Biochemist: The target is a bacterial nuclear transport factor 2 family protein.

Target sequence: MATQSDPQSVIDRLQAAQNQHDLEAFLACIASDYQSEQPVHPDRAFHGREQVRKNWSVMFSGVPDFRSEMLRSVVEGDTVWTEWHWSGTHTDGRPFAMRGVTIFGVRDERIVWGRLYMEPVQQTGAGIDAQIERWAQGTPTENK

Starting minibinder sequence: SEADELFAEFLAAAREIGRRYGVSEERVDRYLGFYRVVFPDASRDQYDRFLRALDAELAEGGSPAEHLFKFIPFF

The predicted pose of the binder on its target:
């Protein structure tokens, strides 16, 4: 049963705000001293809720039909492991799609830290066999 | 300000990149404007990195939109 401090309920409110494009409701889920980490892209780490405001103001403006689907979540103590599918259309008409995992730490009904593994969906590619072949030959170039 | 002058310099560079690939200045301005909203105090190194990656993206047939959203940290 959910409690006043239920981490999942904070994430559910965050997702609802995402889909309503309600920036203030979204920011209400975020601690003012929020800490962001993207381990695969460490230069993108940041601190503070105001950066979240800037990021998501651009998301809603740049993908006016943005939609967020939570594919799965698992609560472990005060941490929520979430899997997302984000979709929509860029203002230039090209498809927007991202998939990934975001891990959130929750305290006092707010998200205090996030660790993100979100990636753009690549609709086409050479496939796993070609990728393994490239690894076996190093980083192939046009001369292979 | 110094930040405004730096942005103007890199906006001009981004427009030049866009022209090489047939991307209008209006589209370049929009996505550089979005970048500026997310990173209002971007350093020269950050702009240089963004511009090099923009050039590579457009060379691969991508768009400024697709490029920008690879740089946004989201949460």
């Amino acid at each position: 049963m959910a409690t006043q401090s239920d981490p999942q309920s904070v994430i559910d409110r965050l997702q609802a705000a995402q889909n309503q494009h309600d920036l203030e409701a979204f920011l209400a889920c975020i601690a003012s001293d929020y800490q962001s980490e993207q381990p695969v892209h460490p230069d993108r780490a940041f601190h503070g809720r105001e950066q979240v405001r800037k990021n998501w103001s651009v998301m809603f403006s740049g993908v006016p039909d943005f939609r967020s689907e939570m594919l799965r979540s698992v609560v472990e103590g005060d941490t929520v492991w979430t899997e997302w599918h984000w979709s929509g259309t860029h203002t230039d008409g090209r498809p927007f799609a991202m998939r990934g995992v975001t891990i959130f730490g929750v305290r006092d009904e707010r998200i205090v830290w996030g660790r993100l593994y979100m990636e753009p969906v690549q609709q086409t590619g050479a496939g796993i066999d070609a990728q393994i072949e490239r690894w076996a030959q190093g980083t192939p170039t046009e001369n292979k | 300000s110094e930040a405004d002058e730096l942005f103007a310099e890199f906006l001009a560079a981004a427009r030049e990149i866009g022209r090489r690939y047939g991307v209008s200045e209006e589209r370049v301005d929009r996505y550089l404007g979005f970048y500026r909203v997310v990173f209002p105090d971007a350093s020269r190194d950050q702009y240089d990195r963004f511009l090099r990656a923009l050039d590579a993206e457009l060379a691969e047939g991508g768009s400024p939109a697709e490029h920008l959203f690879k740089f946004i940290p989201f949460f």

Structural biologist: The structures and binding effects, however plausible, are computed predictions rather than measurements.

Biochemist: How does the binder with V37→I compare with the starting design?

Structural biologist: It is predicted to bind far more tightly, and becomes the baseline. On the binder's helix 2, both valine and isoleucine rest against target V58. The extra methylene may fill that hydrophobic contact better, though the unchanged partner leaves the size of the gain unexplained.

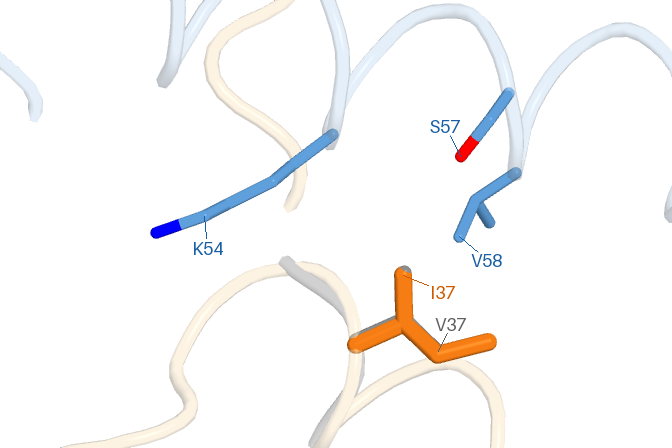
Binder V37→I near target K54, S57 and V58, with the old side chain gray, the new one orange and target residues blue. Dashes in these pictures mark polar contacts in a single prediction; the discussion ignores those that don't recur across predictions.

Biochemist: What happens to affinity with S63→A and E66→V?

Structural biologist: Predicted affinity falls sharply. In the baseline, binder loop residue S63 hydrogen-bonds to target D92, and E66 on helix 4 forms a salt bridge with target R94. Neither new side chain can make those bonds, a plausible cause, although the variant cannot be placed reliably.

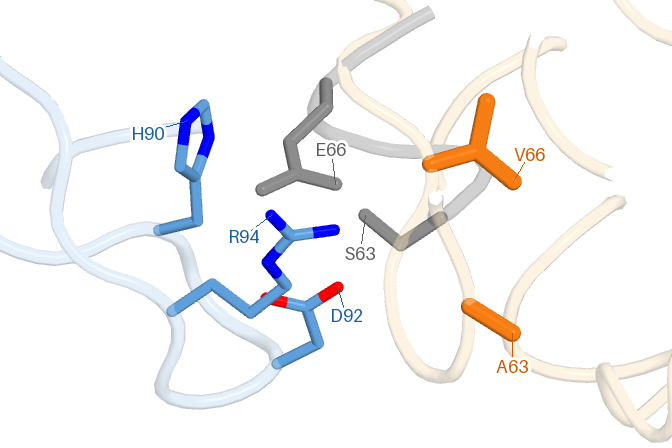
Binder S63→A and E66→V with target H90, D92 and R94.

Biochemist: Is F34→L worth synthesizing for tighter binding?

Structural biologist: No, it is expected to bind worse. The binder's phenylalanine on helix 2 spans target V58, S61 and G62, whereas leucine reaches only V58. Covering less of that target helix probably costs more than the contacts gained elsewhere repay.

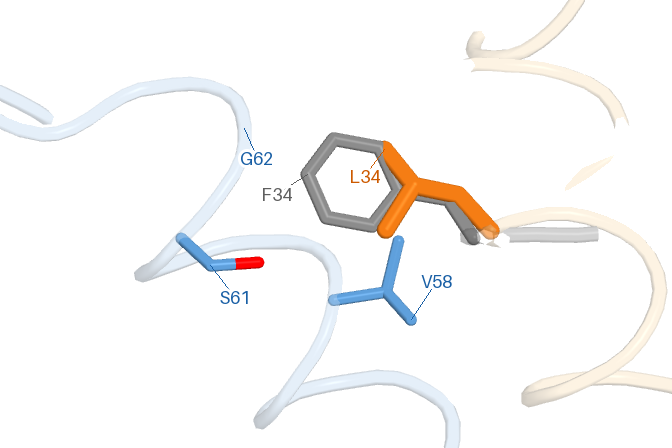
Binder F34→L with target V58, S61 and G62.

Biochemist: What is the expected outcome of R27→G, F34→I and E60→S?

Structural biologist: Binding is likely much impaired, with no dependable bound structure. Binder R27 on helix 2 ordinarily touches target D92, while E60 on helix 3 has no lasting partner. Glycine may loosen the helix, and isoleucine lacks the ring that covers target V58, but these effects cannot be separated.

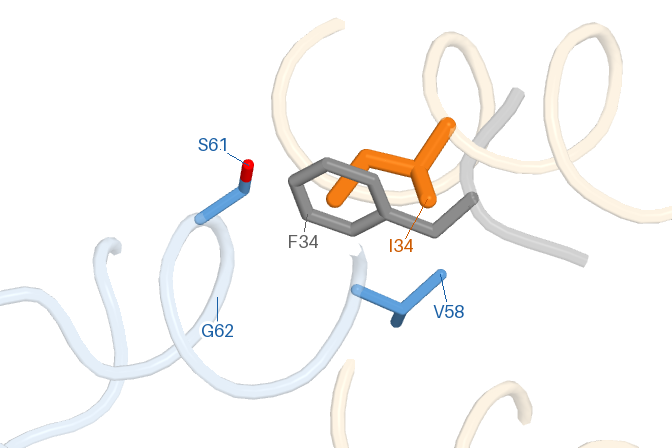
Binder F34→I with target V58, S61 and G62.

Biochemist: Does R27→E with F75→L enhance binding?

Structural biologist: No, it greatly reduces predicted binding. The glutamate puts a negative charge beside target D92. At the binder's C-terminus, leucine keeps target F26 and F104, gives up L14, W56, W86 and L116, and picks up Y34 and V52. Either repulsion or altered pocket packing could be responsible.

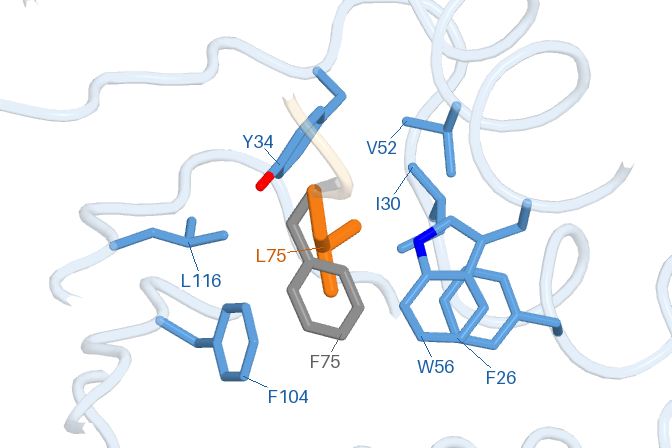
Binder F75→L among target F26, Y34, V52, W56, F104 and L116.

Biochemist: Quick question: does R27→E alone make it bind better?

Structural biologist: No, it is predicted to bind far worse, so this replacement is damaging by itself. Repulsion from target D92 may shift the binder's helix 2: its R30 loses a hydrogen bond to target T91, and its F34 leaves target S61 and G62.

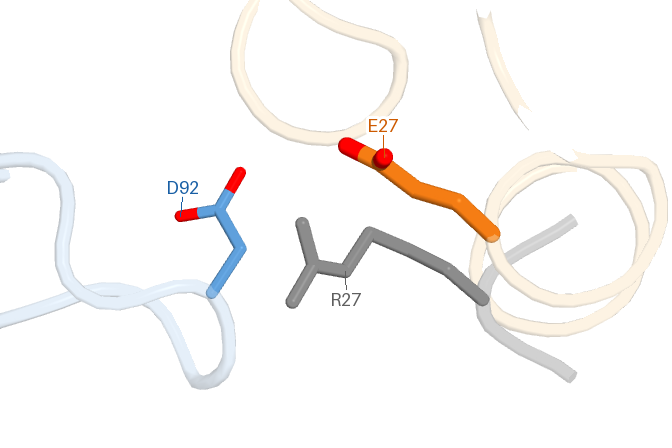
Binder R27→E beside target D92.

Biochemist: Describe how the variant with Y31→F, F34→I and F75→V binds.

Structural biologist: Far more weakly than the baseline, by prediction, and its placement is uncertain. The binder loses the Y31 hydroxyl that bonds to target T91, the ring over target V58 and the terminal ring in the hydrophobic pocket. Any of these could matter.

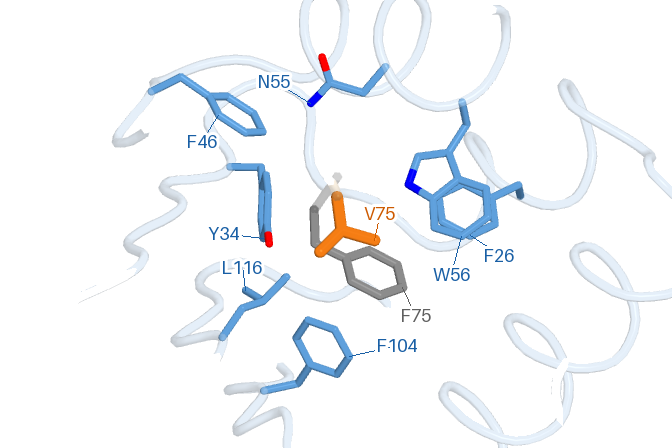
Binder F75→V among target F26, Y34, W56, F104 and L116.

Biochemist: What do R30→Q and E66→L do to affinity?

Structural biologist: Computed affinity falls steeply, and no trustworthy complex emerges. The shorter glutamine may miss binder R30's hydrogen bond to target T91, and leucine cannot form the salt bridge with target R94. Binder E66 is again a suspect, though not isolated.

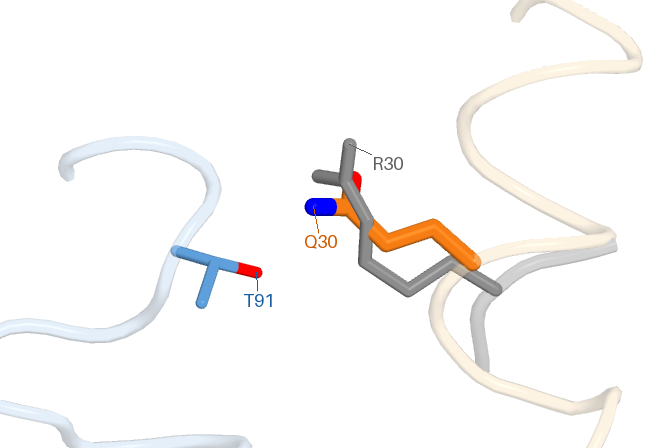
Binder R30→Q near target T91, with the variant overlaid on the baseline's pose.

Biochemist: Would F34→Q, V38→H and A65→H be worth making?

Structural biologist: No, binding is expected to be much worse. Binder F34 and V38 lie along the target helix bearing V58, and A65 on helix 4 sits against target H90. Polar groups may suit these spots poorly and the histidines may crowd them, but the new geometry is unresolved.

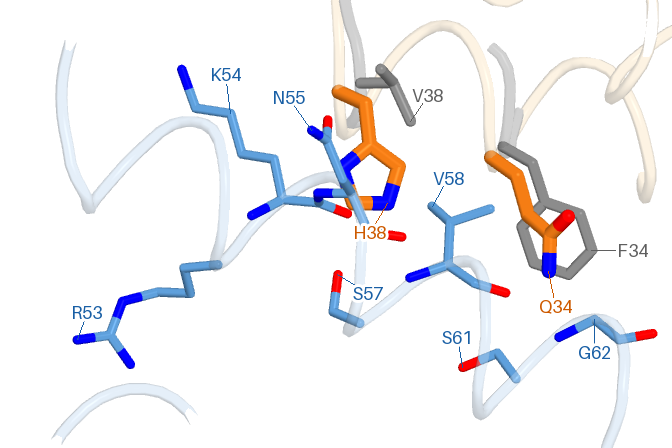
Binder V38→H and F34→Q near target N55, V58, S61 and G62, overlaid on the baseline's pose.

Biochemist: What should I expect from R30→Y, F34→L and F75→L?

Structural biologist: Predicted binding improves, and all three enter the baseline. Binder Y30 trades arginine's hydrogen bond to target T91 for packing there, and bonds to the backbone of target S61. Binder R27 gains a bond to the target T91 backbone. Binder L34 again touches only target V58, while L75 repacks the pocket, its backbone bonding to target Y34 and S36. Since F34→L alone hurts, tyrosine may compensate, but this step does not isolate it.

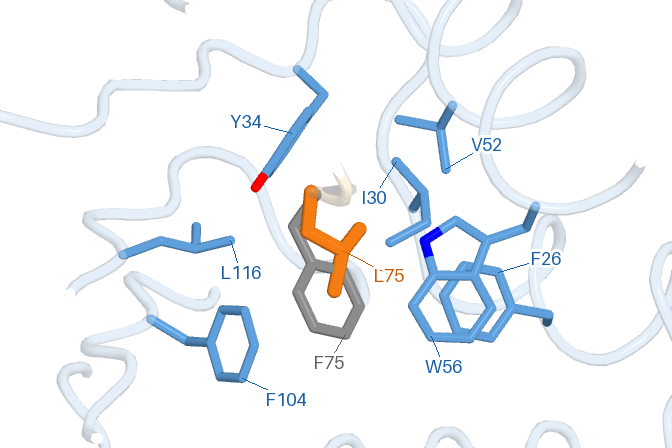
Binder F75→L among target F26, Y34, V52, W56, F104 and L116.

Biochemist: Do R27→A, I37→V and V38→N enhance binding?

Structural biologist: No, modelled binding drops greatly, leaving no clear arrangement. Alanine cannot reproduce binder R27's bonds to target T91, valine undoes the favorable isoleucine against target V58, and asparagine puts an amide where V38 meets target N55 and V58. Each may contribute.

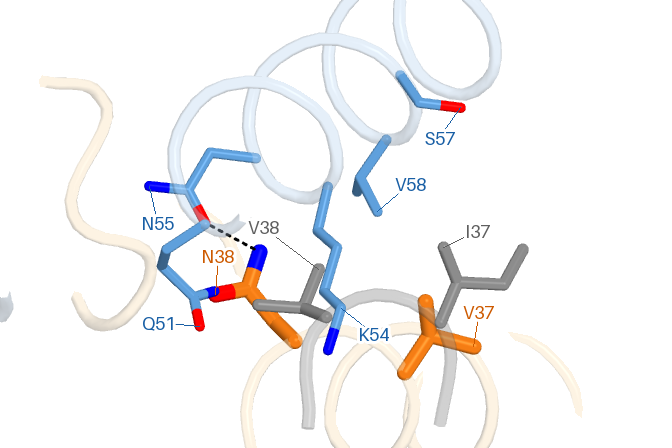
Binder V38→N and I37→V with target Q51, K54, N55, S57 and V58.

Biochemist: Do L34→R, I37→L and F69→Y make it bind better?

Structural biologist: No, the prediction is far worse, with no reliable placement. Binder L34 and I37 share target V58, while F69 on helix 4 nestles among target M59, G62, V63, H90 and F96. Burying a charge or a hydroxyl in these largely nonpolar patches could be costly.

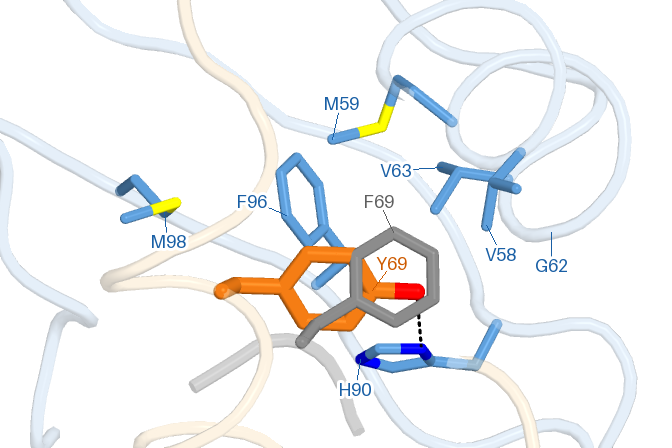
Binder F69→Y among target M59, G62, V63, H90 and F96.

Biochemist: How does the variant with A65→V, K70→T and P73→S compare?

Structural biologist: It is predicted to bind far more weakly, and its contacts are uncertain. In the baseline, binder A65 meets target H90, the K70 backbone bonds to target R44, and loop residue P73 touches target R44, F46 and N55. Beta-branched residues may strain helix 4, and losing proline may slacken the tail.

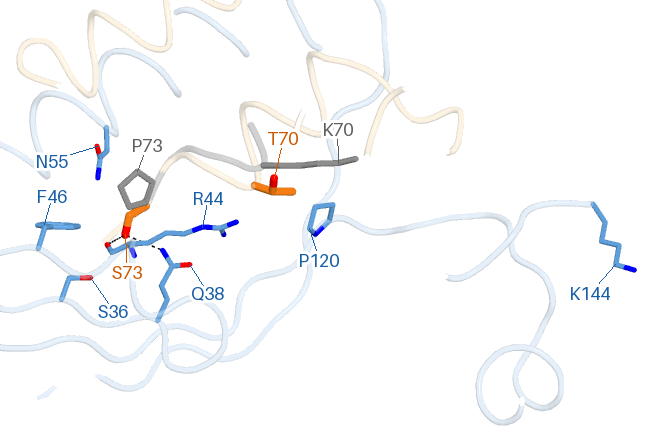
Binder P73→S and K70→T with target Q38, R44, F46 and N55.

Biochemist: What happens to affinity with A56→R?

Structural biologist: Predicted affinity holds about steady, so the baseline stays. Neither side chain at this position on the binder's helix 3 makes lasting contact with the target, which fits that outcome.

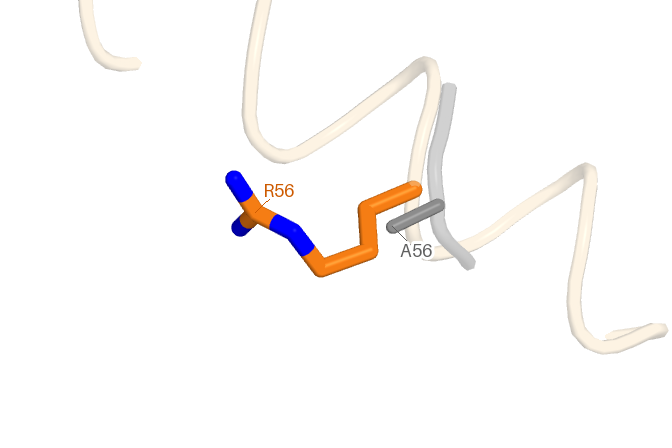
Binder A56→R, with no target residue close enough to show.

Biochemist: Is L75→D worth synthesizing?

Structural biologist: No, it is predicted to bind worse. Aspartate hydrogen-bonds to target Y34 and S36 but abandons leucine's contacts with target F26, V52 and F104. Binder F74 also loses its backbone bonds to target N55 and W56. The new polar bonds probably cannot pay for burying a charge.

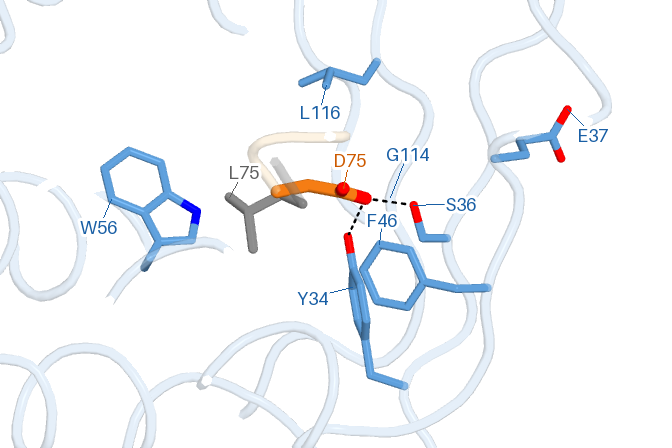
Binder L75→D with target Y34, S36, F46, W56 and L116.

Biochemist: What is the expected result of R27→T, L34→Q and L75→F?

Structural biologist: Binding is likely impaired. Threonine loses binder R27's hold on target T91 and D92. Glutamine keeps target V58 and bonds to S61, and phenylalanine regains target L14, W56, W86 and L116. Losing the arginine may outweigh those additions, though it is not isolated here.

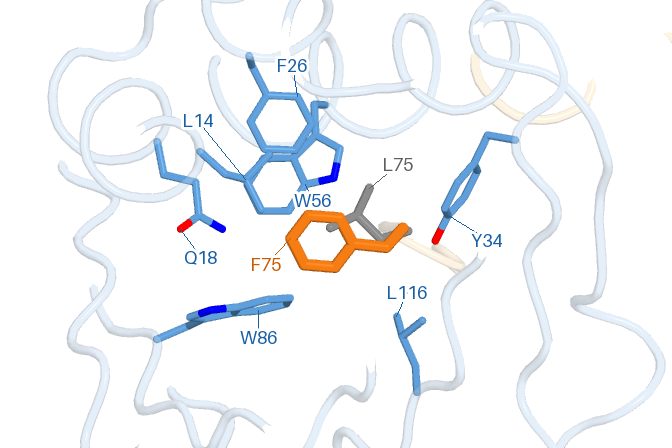
Binder L75→F among target L14, F26, Y34, W56, W86 and L116.

Biochemist: Does A56→R with P64→V enhance binding?

Structural biologist: Yes, predicted binding is enhanced, and both join the baseline. Neither position steadily touches the target, before or after. Elsewhere, binder Y31 gains packing against target D92 and E60 gains a salt bridge with target K144, while R27 loses its bond to the target T91 backbone. Since A56→R alone is neutral, replacing the helix 4 proline may adjust the binder's shape, by itself or together with the arginine.

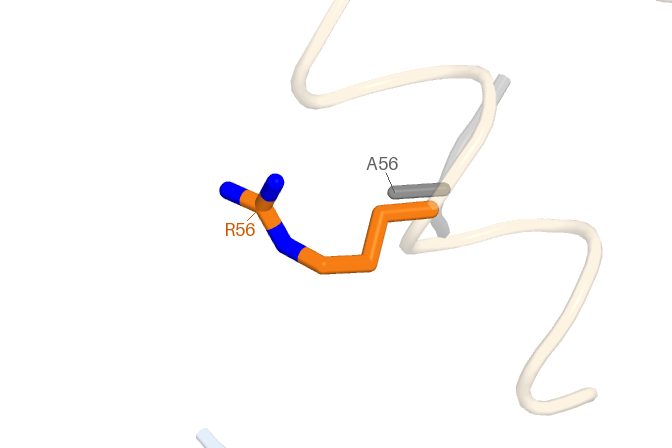
Binder A56→R, with no target residue near enough to draw.

Biochemist: Do E66→R and I72→A make it bind better?

Structural biologist: No, it is expected to bind far worse, and no convincing complex emerges. Arginine turns the salt-bridge partner of target R94 into a like charge, and alanine trims a binder loop side chain that rests on target N55. Both repulsion and lost packing are plausible.

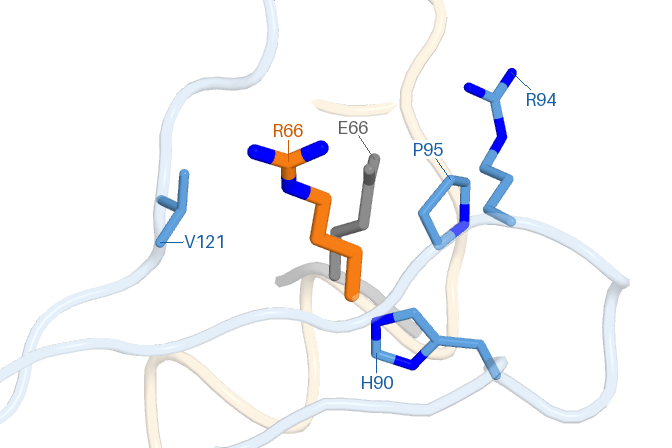
Binder E66→R with target H90, R94, P95 and V121.

Biochemist: How does Y31→R bind compared with the baseline?

Structural biologist: Far more weakly, by prediction. Arginine keeps a hydrogen bond to target T91 but loses tyrosine's packing against target D92 and its bond to that backbone. The bridge from binder E60 to target K144 also disappears. This site seems to need tyrosine's shape more than a complementary charge.

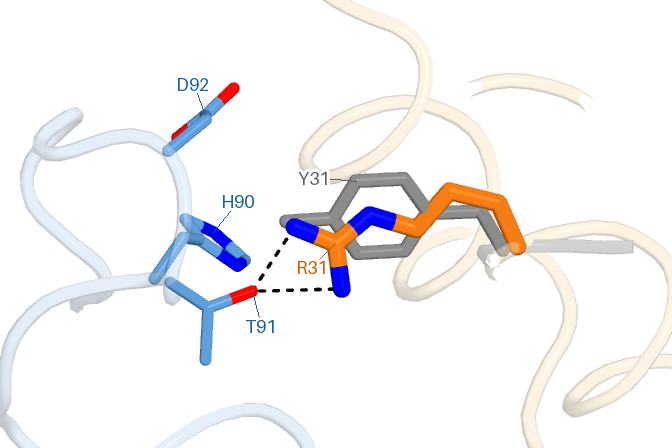
Binder Y31→R with target H90, T91 and D92.

Biochemist: Which design comes out best overall?

Structural biologist: The one carrying R30→Y, F34→L, V37→I, A56→R, P64→V and F75→L, which is predicted to bind far better than the start.

Final sequence: SEADELFAEFLAAAREIGRRYGVSEERVDYYLGLYRIVFPDASRDQYDRFLRALDRELAEGGSVAEHLFKFIPFL

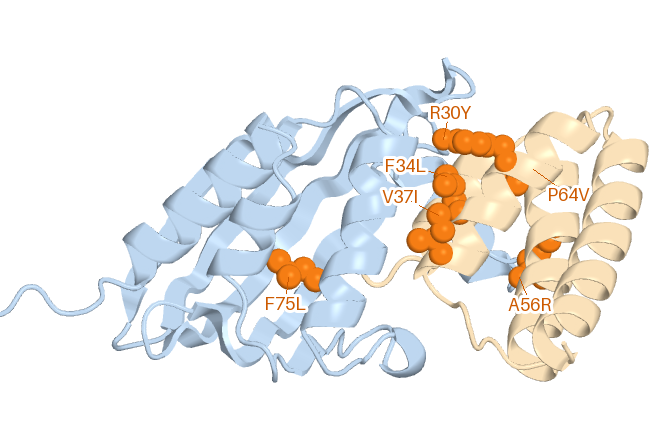
The whole final complex, with the target pale blue, the binder pale orange and side chains that differ from the start as orange spheres.

Biochemist: What does this target want from a binder?

Structural biologist: The predictions favor hydrophobic side chains at binder positions 34, 37 and 38 around target V58, most clearly isoleucine at 37. Beside target T91 and D92, they favor binder R27 and Y31. Binder F69, P73 and F74 supply further packing, and position 75 suits a nonpolar residue. The leucines at 34 and 75 come out ahead only alongside Y30, which has no steady target contact in the final model. Away from the interface, V64 with R56 is favored.

They argue against an acid at binder 27 or 75, and against arginine at 31. Keeping binder S63 and E66 for target D92 and R94, and a small residue at 65, also looks prudent, though that evidence comes only from combined replacements.